The target is a universal stress protein from Rhodobacterales.

Target sequence: MYSNILVPIALDNEDDRTPQALNIAKTLAADGATITLLHVVEAVPSYAISYISSDILDATRKGIESEMARLAAENGANSVVIEGHAGRSILDYAEEQGNDLIVIASHRPGMQTLLLGSTATHVVRHALCSVHVLR

Starting antibody Fv, numbered sequentially along each chain: VH: QVQLVQSGAEVKKPGASVKVSCKASGYSLFFFGLHWVRQAPGQRLEWMGWILMFSPLKKYSQKFQGRVTITRDTSASTAYMELSSLRSEDTAVYYCAGFNLLIRDLLYLDYWGQGTLVTVSS VL: DIQMTQSPSTLSASVGDRVTITCRASQSVYRVLAWYQQKPGKAPKLLIYDASKLYSGVPSRFSGSGSGTEFTLTISSLQPDDFATYYCQQMYSDPLTFGQGTKVEIK

Modelled complex:
């Protein structure tokens, strides 16, 4: 059983994997465990800034924060939104917060792949805690 | 998969208005937006504007400023494009085309509706 | 406004041919350029984004290259399904603009 569980959320698909990831986290959670939903916002390439206004970026960030808060409230979890590279940010957050389990999806809904996505691969290879990979 | 379904063809007289709908399904409702693009017979595609489905933010092409109104009904996952003061040169197929800001971070036209023919004739 | 000019306007080719279509921008659009395929009576389909990235489900015989003001769409071995009109489109600056199209037809 785990006491401090991190669940990275992508938000960019049908969410078929999000309910499954949350069920796994709840199943593996000890009594009184903390479950945290994490979304990592990746930076816009510098050459794209000329047409992606700060208004669009602000609207997107607020939408992400709202959806994460809704999902967290529905599931008795905390929500966190940070900026950075997805794999590195997940690992850094988990280390800083003392997470003892990461529950991560291996692919995105609508992109049928037989291989782990790059984020899941990076997390599995470099995590210092337990990792549960959804396939 | 994302599907965009537009309202049916319309025949209008000069000076009238037309309102075309575009209903989105098969995707998360957040972070989605829609372009409106038209194509007159034998002509290139022409961008009219875009709207976000998760924010009141929108933008119009300067060419259509004052004649076009783009709106949304988020509870119905539907966007609308209304073009007023119609002229014969507004005869075209009108497309909605969708994008998701989380997938590409750019507003490319990933998903297309089937098109709505609007004919303006006296 | 950034004008997008395609060449050629019409291209006759046979199945198996290598086909190359050029798109020129009136000023730099960096790599913020897409290619679309459109068949008669149908909506366009996205083929290439960011100048060279293949959109999901698009056959690998399609490729894109270029940056700045000059871009190329290549079909390495033309198939019957590839006879269509192709458009480039810049997304760098408002208004978003399309090329006039290149029709690829059976020789």
């Amino acid at each position: 059983m785990y006491s401090n569980i991190l669940v990275p959320i992508a938000l960019d698909n049908e969410d078929d994997r999000t309910p499954q990831a949350l069920n796994i986290a709840k199943t593996l959670a000890a009594d009184g465990a903390t479950i945290t939903l994490l979304h990592v916002v990746e930076a816009v390439p510098s050459y794209a800034i000329s047409y992606i206004s700060s208004d669009i970026l602000d609207a997107t960030r607020k939408g992400i924060e709202s959806e994460m808060a809704r999902l967290a409230a529905e599931n008795g979890a905390n929500s966190v939104v940070i900026e950075g590279h997805a794999g590195r940010s997940i690992l850094d957050y988990a280390e800083e917060q003392g997470n003892d389990l990461i529950v991560i999806a291996s692919h995105r809904p609508g992109m049928q792949t037989l291989l782990l996505g790059s984020t899941a691969t990076h997390v599995v290879r470099h995590a210092l805690c337990s990792v549960h990979v959804l396939r | 998969q994302v599907q965009l379904v537009q309202s049916g063809a319309e025949v209008k007289k000069p000076g009238a208005s037309v309102k075309v709908s575009c209903k989105a399904s098969g995707y998360s409702l957040f972070f989605f937006g829609l372009h409106w693009v038209r194509q007159a017979p034998g002509q290139r595609l022409e961008w009219m504007g875009w709207i976000l489905m998760f924010s009141p933010l929108k933008k119009y092409s300067q060419k259509f400023q004052g004649r076009v109104t783009i709106t949304r009904d988020t509870s119905a996952s539907t966007a609308y494009m209304e073009l007023s003061s119609l002229r014969s040169e507004d005869t075209a197929v009108y497309y909605c085309a969708g994008f998701n800001l989380l997938i590409r971070d750019l507003l490319y036209l990933d998903y297309w509706g089937q098109g709505t023919l609007v004919t303006v004739s006296s | 406004d950034i004008q997008m000019t395609q060449s050629p306007s019409t291209l006759s080719a046979s199945v198996g041919d290598r086909v190359t279509i050029t798109c020129r921008a009136s000023q730099s659009v960096y790599r913020v350029l897409a290619w679309y395929q459109q068949k008669p009576g149908k909506a366009p389909k996205l083929l290439i984004y960011d100048a060279s990235k293949l959109y999901s489900g698009v056959p690998s015989r399609f490729s894109g290259s270029g940056s700045g003001t000059e871009f190329t769409l290549t079909i390495s071995s033309l198939q019957p399904d590839d006879f269509a009109t192709y458009y480039c489109q810049q997304m760098y600056s408002d208004p978003l603009t399309f090329g006039q199209g290149t029709k690829v037809e059976i020789k």

All structures and outcomes here are computed predictions rather than measurements, and real binding may differ.

## Heavy-chain 57

Q: What does L to I at heavy-chain position 57 do?

A: The prediction is essentially unchanged, so the starting design remains the parent. Either isomer rests against target D55 and I56 from this CDR-H2 site. New contacts elsewhere, with target V44, Y51 and I56, bring no clear benefit.

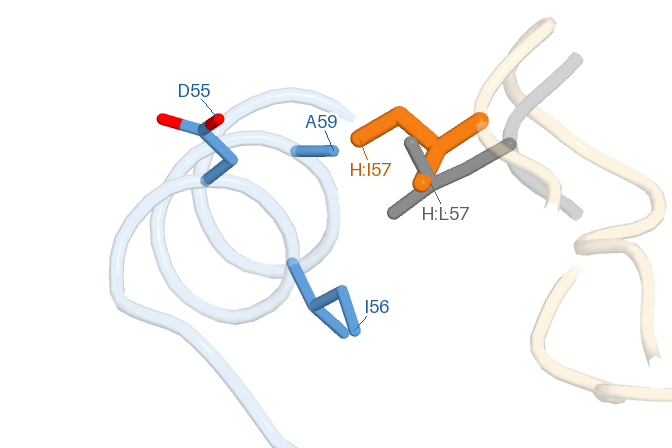
Heavy-chain L to I at position 57 beside target D55, I56 and A59, with the old side chain gray, the new one orange and target residues blue. Dashes in these pictures mark polar contacts in a single prediction; only those that persist from model to model count as bonds in the text.

## Heavy-chain 101

Q: How does L to N at heavy-chain position 101 fare?

A: It brings a predicted loss and is dropped. The CDR-H3 leucine lies against target I56, whereas the variant cannot be placed reliably. A polar amide is probably a poor partner for that hydrophobic side chain.

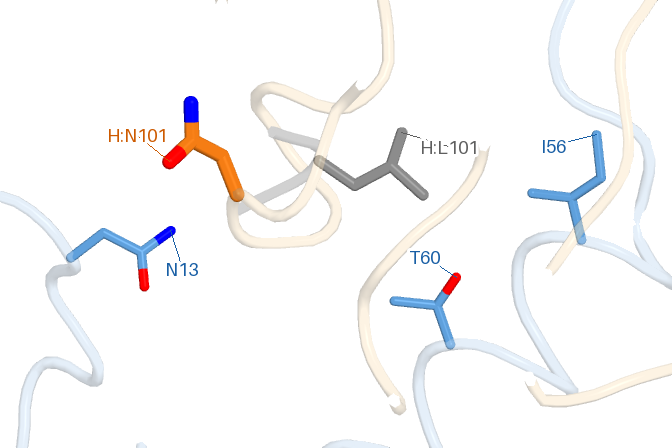
Heavy-chain L to N at position 101, with target N13, I56 and T60.

## Heavy-chain 28 and 102

Q: What about two heavy-chain mutations, S to N at position 28 and L to F at position 102?

A: A loss is predicted, and the parent stays. In it, heavy-chain S28 in CDR-H1 grazes target N13, and heavy-chain L102 in CDR-H3 meets target L11, D12 and I64. The variant's binding geometry is too uncertain to explain the loss, and neither mutation can be singled out.

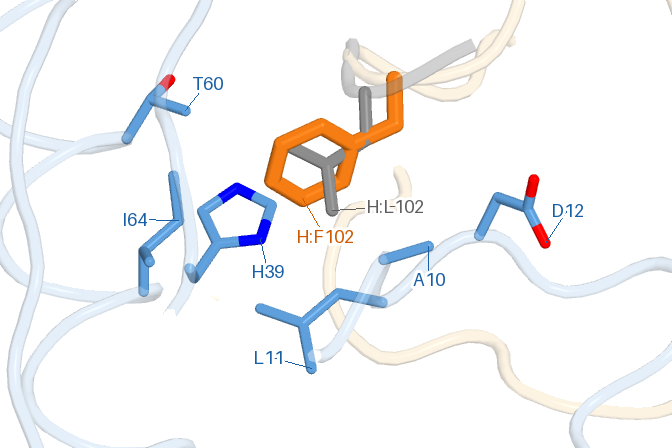
Heavy-chain L to F at position 102, with target L11, D12, H39 and I64.

## Light-chain 32 and 94

Q: What follows from light-chain V to A at position 32 with D to Y at position 94?

A: This variant gives a predicted gain and becomes the parent. In CDR-L1, the smaller alanine still touches target Y47. In CDR-L3, aspartate has no stable partner, while tyrosine leans on target Y51 and hydrogen-bonds to its backbone. That may explain the gain, though the mutations are not tested separately.

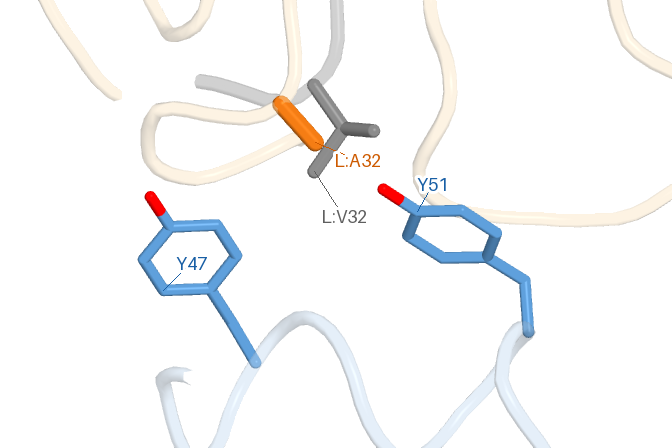
Light-chain V to A at position 32, with target Y47 and Y51.

## Heavy-chain 33

Q: What happens with G to L at heavy-chain position 33?

A: The predicted gain is large, and the mutation is carried forward. Glycine makes no lasting contact from this CDR-H1 site, and leucine only brushes target I52 and I56. However, heavy-chain L52 now reaches target I56, and heavy-chain F99 and L101 reach target I52, while light-chain Y30 and R31 leave target Y47. The leucine may fill a gap and organize its hydrophobic neighbors.

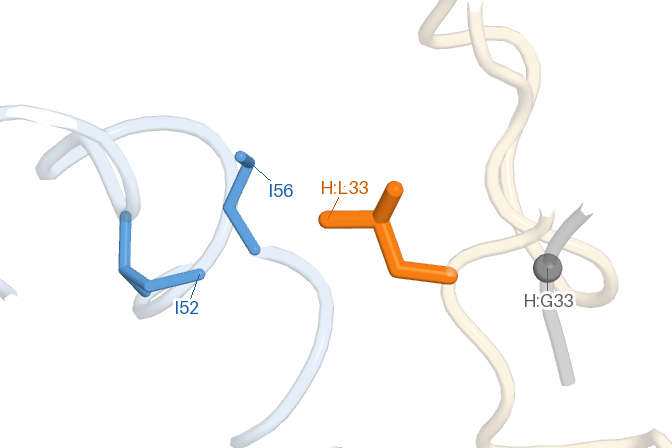
Heavy-chain G to L at position 33, with target I52 and I56.

## Heavy-chain 57 and 102

Q: How does heavy-chain L to R at position 57, with L to V at position 102, compare?

A: It comes out about level with the parent and is not kept. Arginine preserves the contact with target D55 and adds a salt bridge to it, while valine, like leucine, meets target L11 and I64. Contacts with target N13 also appear elsewhere. Why these additions yield no net gain is unclear.

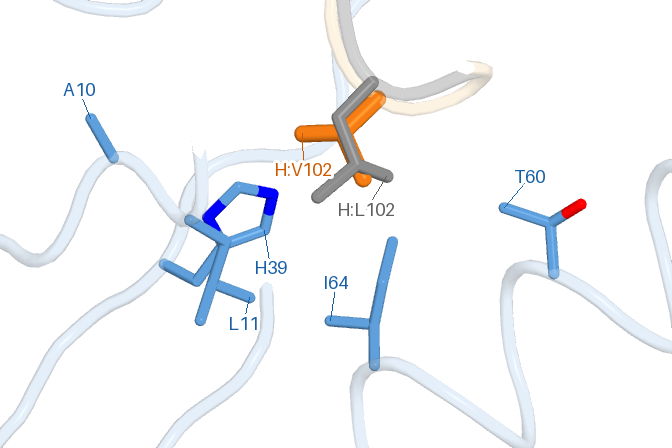
Heavy-chain L to V at position 102, with target L11, H39 and I64.

## Heavy-chain 102 and light-chain 50

Q: What if L to Y at heavy-chain position 102 accompanies D to V at light-chain position 50?

A: The pair produces a predicted loss and is set aside. Tyrosine retains leucine's contacts with target L11 and I64, adds target A10, D12 and H39, and hydrogen-bonds to target H39 and the L11 backbone. In CDR-L2, valine stays against target Y47 but lacks aspartate's hydrogen bond to it. The contacts alone do not reveal which mutation is costly.

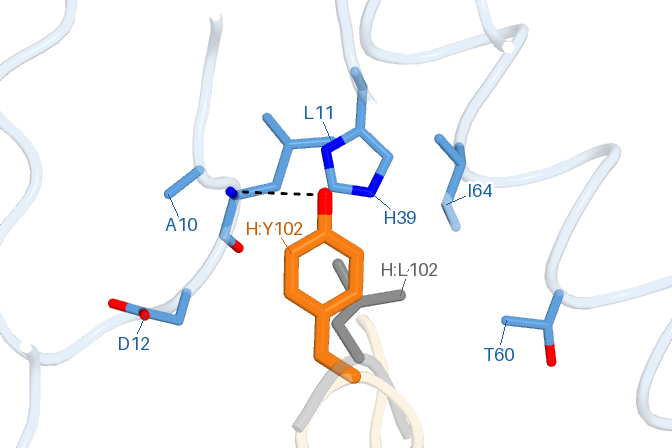
Heavy-chain L to Y at position 102, with target A10, L11, D12, H39 and I64.

## Heavy-chain 28

Q: What is the effect of S to A at heavy-chain position 28?

A: Little changes in the prediction, so serine stays. Its backbone hydrogen bond with target N13 disappears, and alanine finds no consistent contact, suggesting that this bond contributes little.

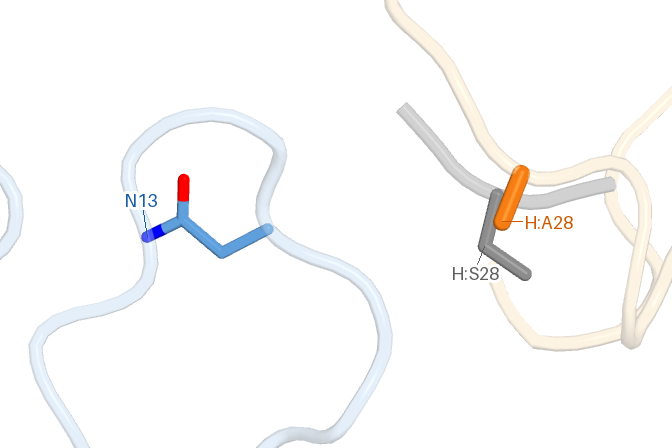
Heavy-chain S to A at position 28, with target N13.

## Light-chain 94

Q: What does Y to F at light-chain position 94 do?

A: Neither gain nor loss is predicted, and the parent keeps tyrosine. Phenylalanine still lies against target Y51 but has no hydroxyl to bond with its backbone. Heavy-chain L101 also loses touch with target I52. The ring appears to matter more than the hydrogen bond.

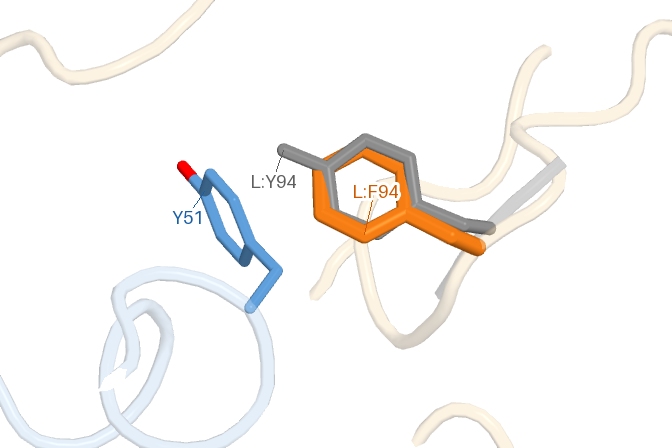
Light-chain Y to F at position 94, with target Y51.

## Heavy-chain 52

Q: How does L to V at heavy-chain position 52 fare?

A: The variant roughly ties with the parent and is not adopted. Both side chains reach target I56 from CDR-H2, so a shorter hydrophobic residue seems sufficient.

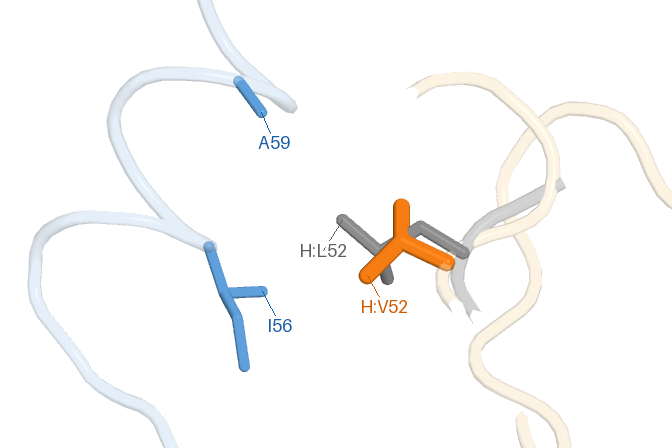
Heavy-chain L to V at position 52, with target I56 and A59.

## Heavy-chain 101 and 107

Q: What comes of heavy-chain L to Q at position 101 with L to Y at position 107?

A: A large predicted loss rules out this CDR-H3 variant. Glutamine trades leucine's hydrophobic contacts with target I52 and I56 for a hydrogen bond to target T60. Tyrosine keeps the backbone hydrogen bond to target Y51 but settles against target V44, I49 and I52 instead of that residue.

The antibody also shifts: heavy-chain F99 leaves target I52, and heavy-chain R104 leaves target E42 and V44, although new contacts form with target Y51 and G63. A penalty for polarity at heavy-chain position 101 would fit the earlier asparagine result, but the tyrosine may contribute too.

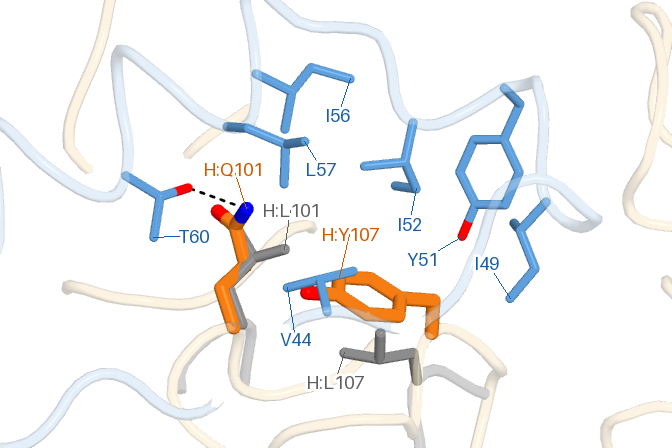
Heavy-chain L to Q at position 101 and L to Y at position 107, with target V44, I49, Y51, I52, I56 and T60.

## Heavy-chain 30

Q: What happens with F to N at heavy-chain position 30?

A: The predicted effect is neutral, and the parent stands. Here the CDR-H1 phenylalanine only skims target G63, while asparagine makes a backbone hydrogen bond to target N13. So lightly engaged a ring may be easy to replace.

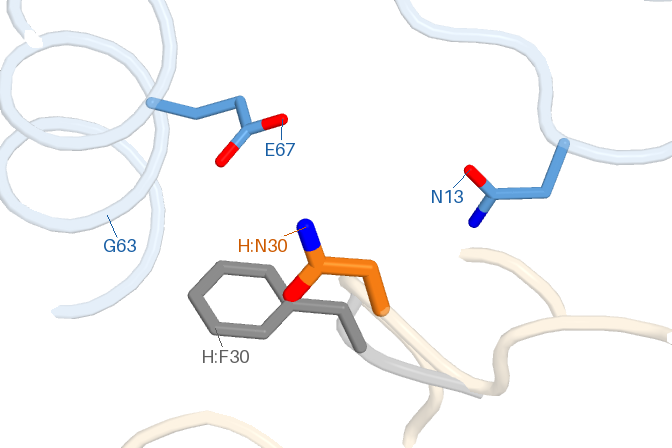
Heavy-chain F to N at position 30, with target N13, G63 and E67.

## Heavy-chain 54 and 107

Q: What about heavy-chain F to Y at position 54 with L to E at position 107?

A: Together they cause a predicted loss, and neither is kept. The CDR-H2 ring moves from target A59 and T60 to target G63. Glutamate gives up leucine's packing and backbone hydrogen bond with target Y51, instead bonding to target S50 and touching target I52.

As the antibody repositions, heavy-chain F99 and L101 lose target I52 and light-chain D50 stops resting on target Y47, despite new contacts with target Y51 and I56. A charge may suit this hydrophobic patch poorly, though its effect is not isolated.

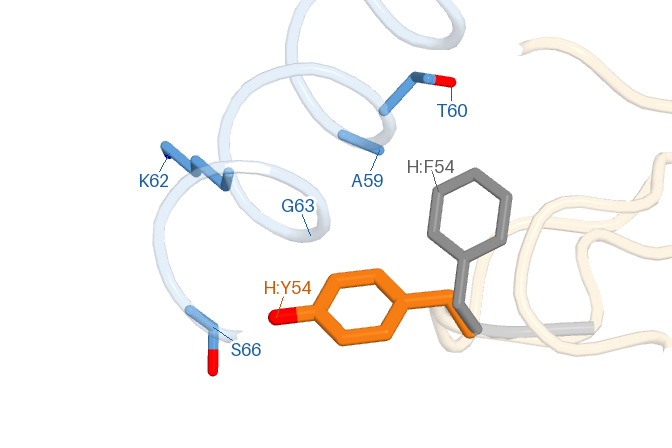
Heavy-chain F to Y at position 54, with target A59, T60 and G63.

## Light-chain 50

Q: What does D to V at light-chain position 50 do alone?

A: It yields a predicted gain and joins the parent. Valine gives up the hydrogen bond to target Y47 while staying in contact, and heavy-chain L107 picks up target P45. The target's aromatic ring may prefer a nonpolar neighbor to a charged one. This also implicates the tyrosine at heavy-chain position 102 in the earlier paired loss, despite its extra contacts.

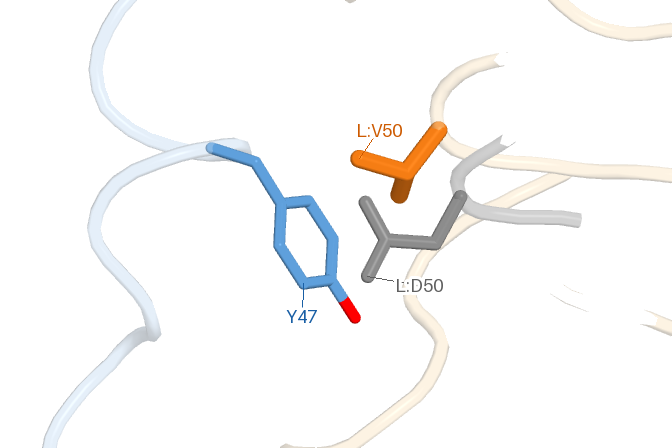
Light-chain D to V at position 50, with target Y47.

## Heavy-chain 30 and 54

Q: How does heavy-chain F to H at position 30, with F to S at position 54, compare?

A: No clear difference is predicted, so the parent is retained. Histidine loses phenylalanine's contact with target E67 and just grazes target G63. Serine only faintly touches target A59 and T60, where the other ring sits. Both rings seem dispensable.

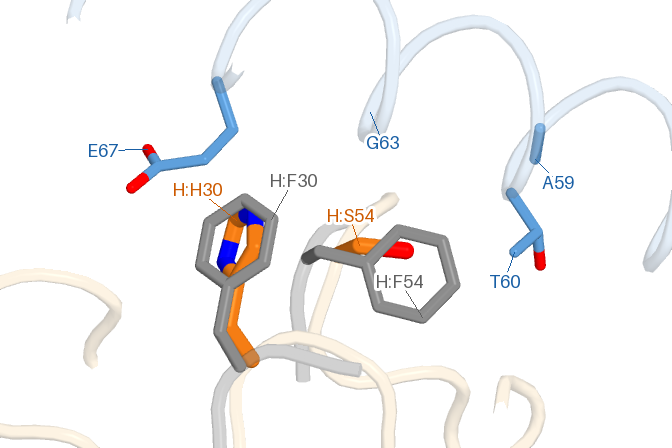
Heavy-chain F to H at position 30 and F to S at position 54, with target A59, T60, G63 and E67.

## The resulting design

Q: Which design is best overall?

A: It combines heavy-chain G to L at position 33 with light-chain V to A at position 32, D to V at position 50 and D to Y at position 94. Its predicted gain over the start is large, and its interface is modelled with confidence.

Final sequence: VH: QVQLVQSGAEVKKPGASVKVSCKASGYSLFFFLLHWVRQAPGQRLEWMGWILMFSPLKKYSQKFQGRVTITRDTSASTAYMELSSLRSEDTAVYYCAGFNLLIRDLLYLDYWGQGTLVTVSS VL: DIQMTQSPSTLSASVGDRVTITCRASQSVYRALAWYQQKPGKAPKLLIYVASKLYSGVPSRFSGSGSGTEFTLTISSLQPDDFATYYCQQMYSYPLTFGQGTKVEIK

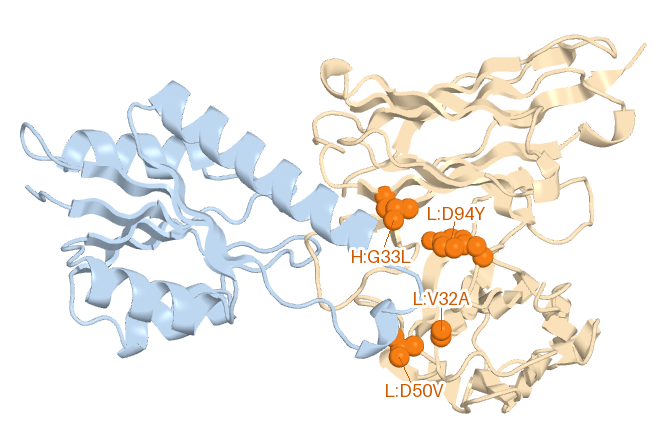
The whole final complex, with the target pale blue, the antibody pale orange and side chains that differ from the start as orange spheres.

Q: What does this target want from a binder?

A: The predictions favor hydrophobic cover over target I52 and the helical I56, supplied by heavy-chain W50, L52, F99 and L101, with leucine rather than glycine at heavy-chain position 33. Around target Y47 and Y51, they favor valine over aspartate at light-chain position 50, and probably an aromatic ring at light-chain position 94 and leucine at heavy-chain position 107. CDR-H3 adds backbone hydrogen bonds to both target tyrosines. Heavy-chain F31 and L102 cover target L11 and I64, and a modest aliphatic side chain seems to suit heavy-chain position 102.

Heavy-chain positions 28, 30, 52 and 57 appear more forgiving, and extra hydrogen bonds or salt bridges do not ensure a predicted gain. The predictions argue against a polar amide at heavy-chain position 101 and, on evidence from paired mutations, against bulky rings at heavy-chain position 102 and glutamate or tyrosine at heavy-chain position 107.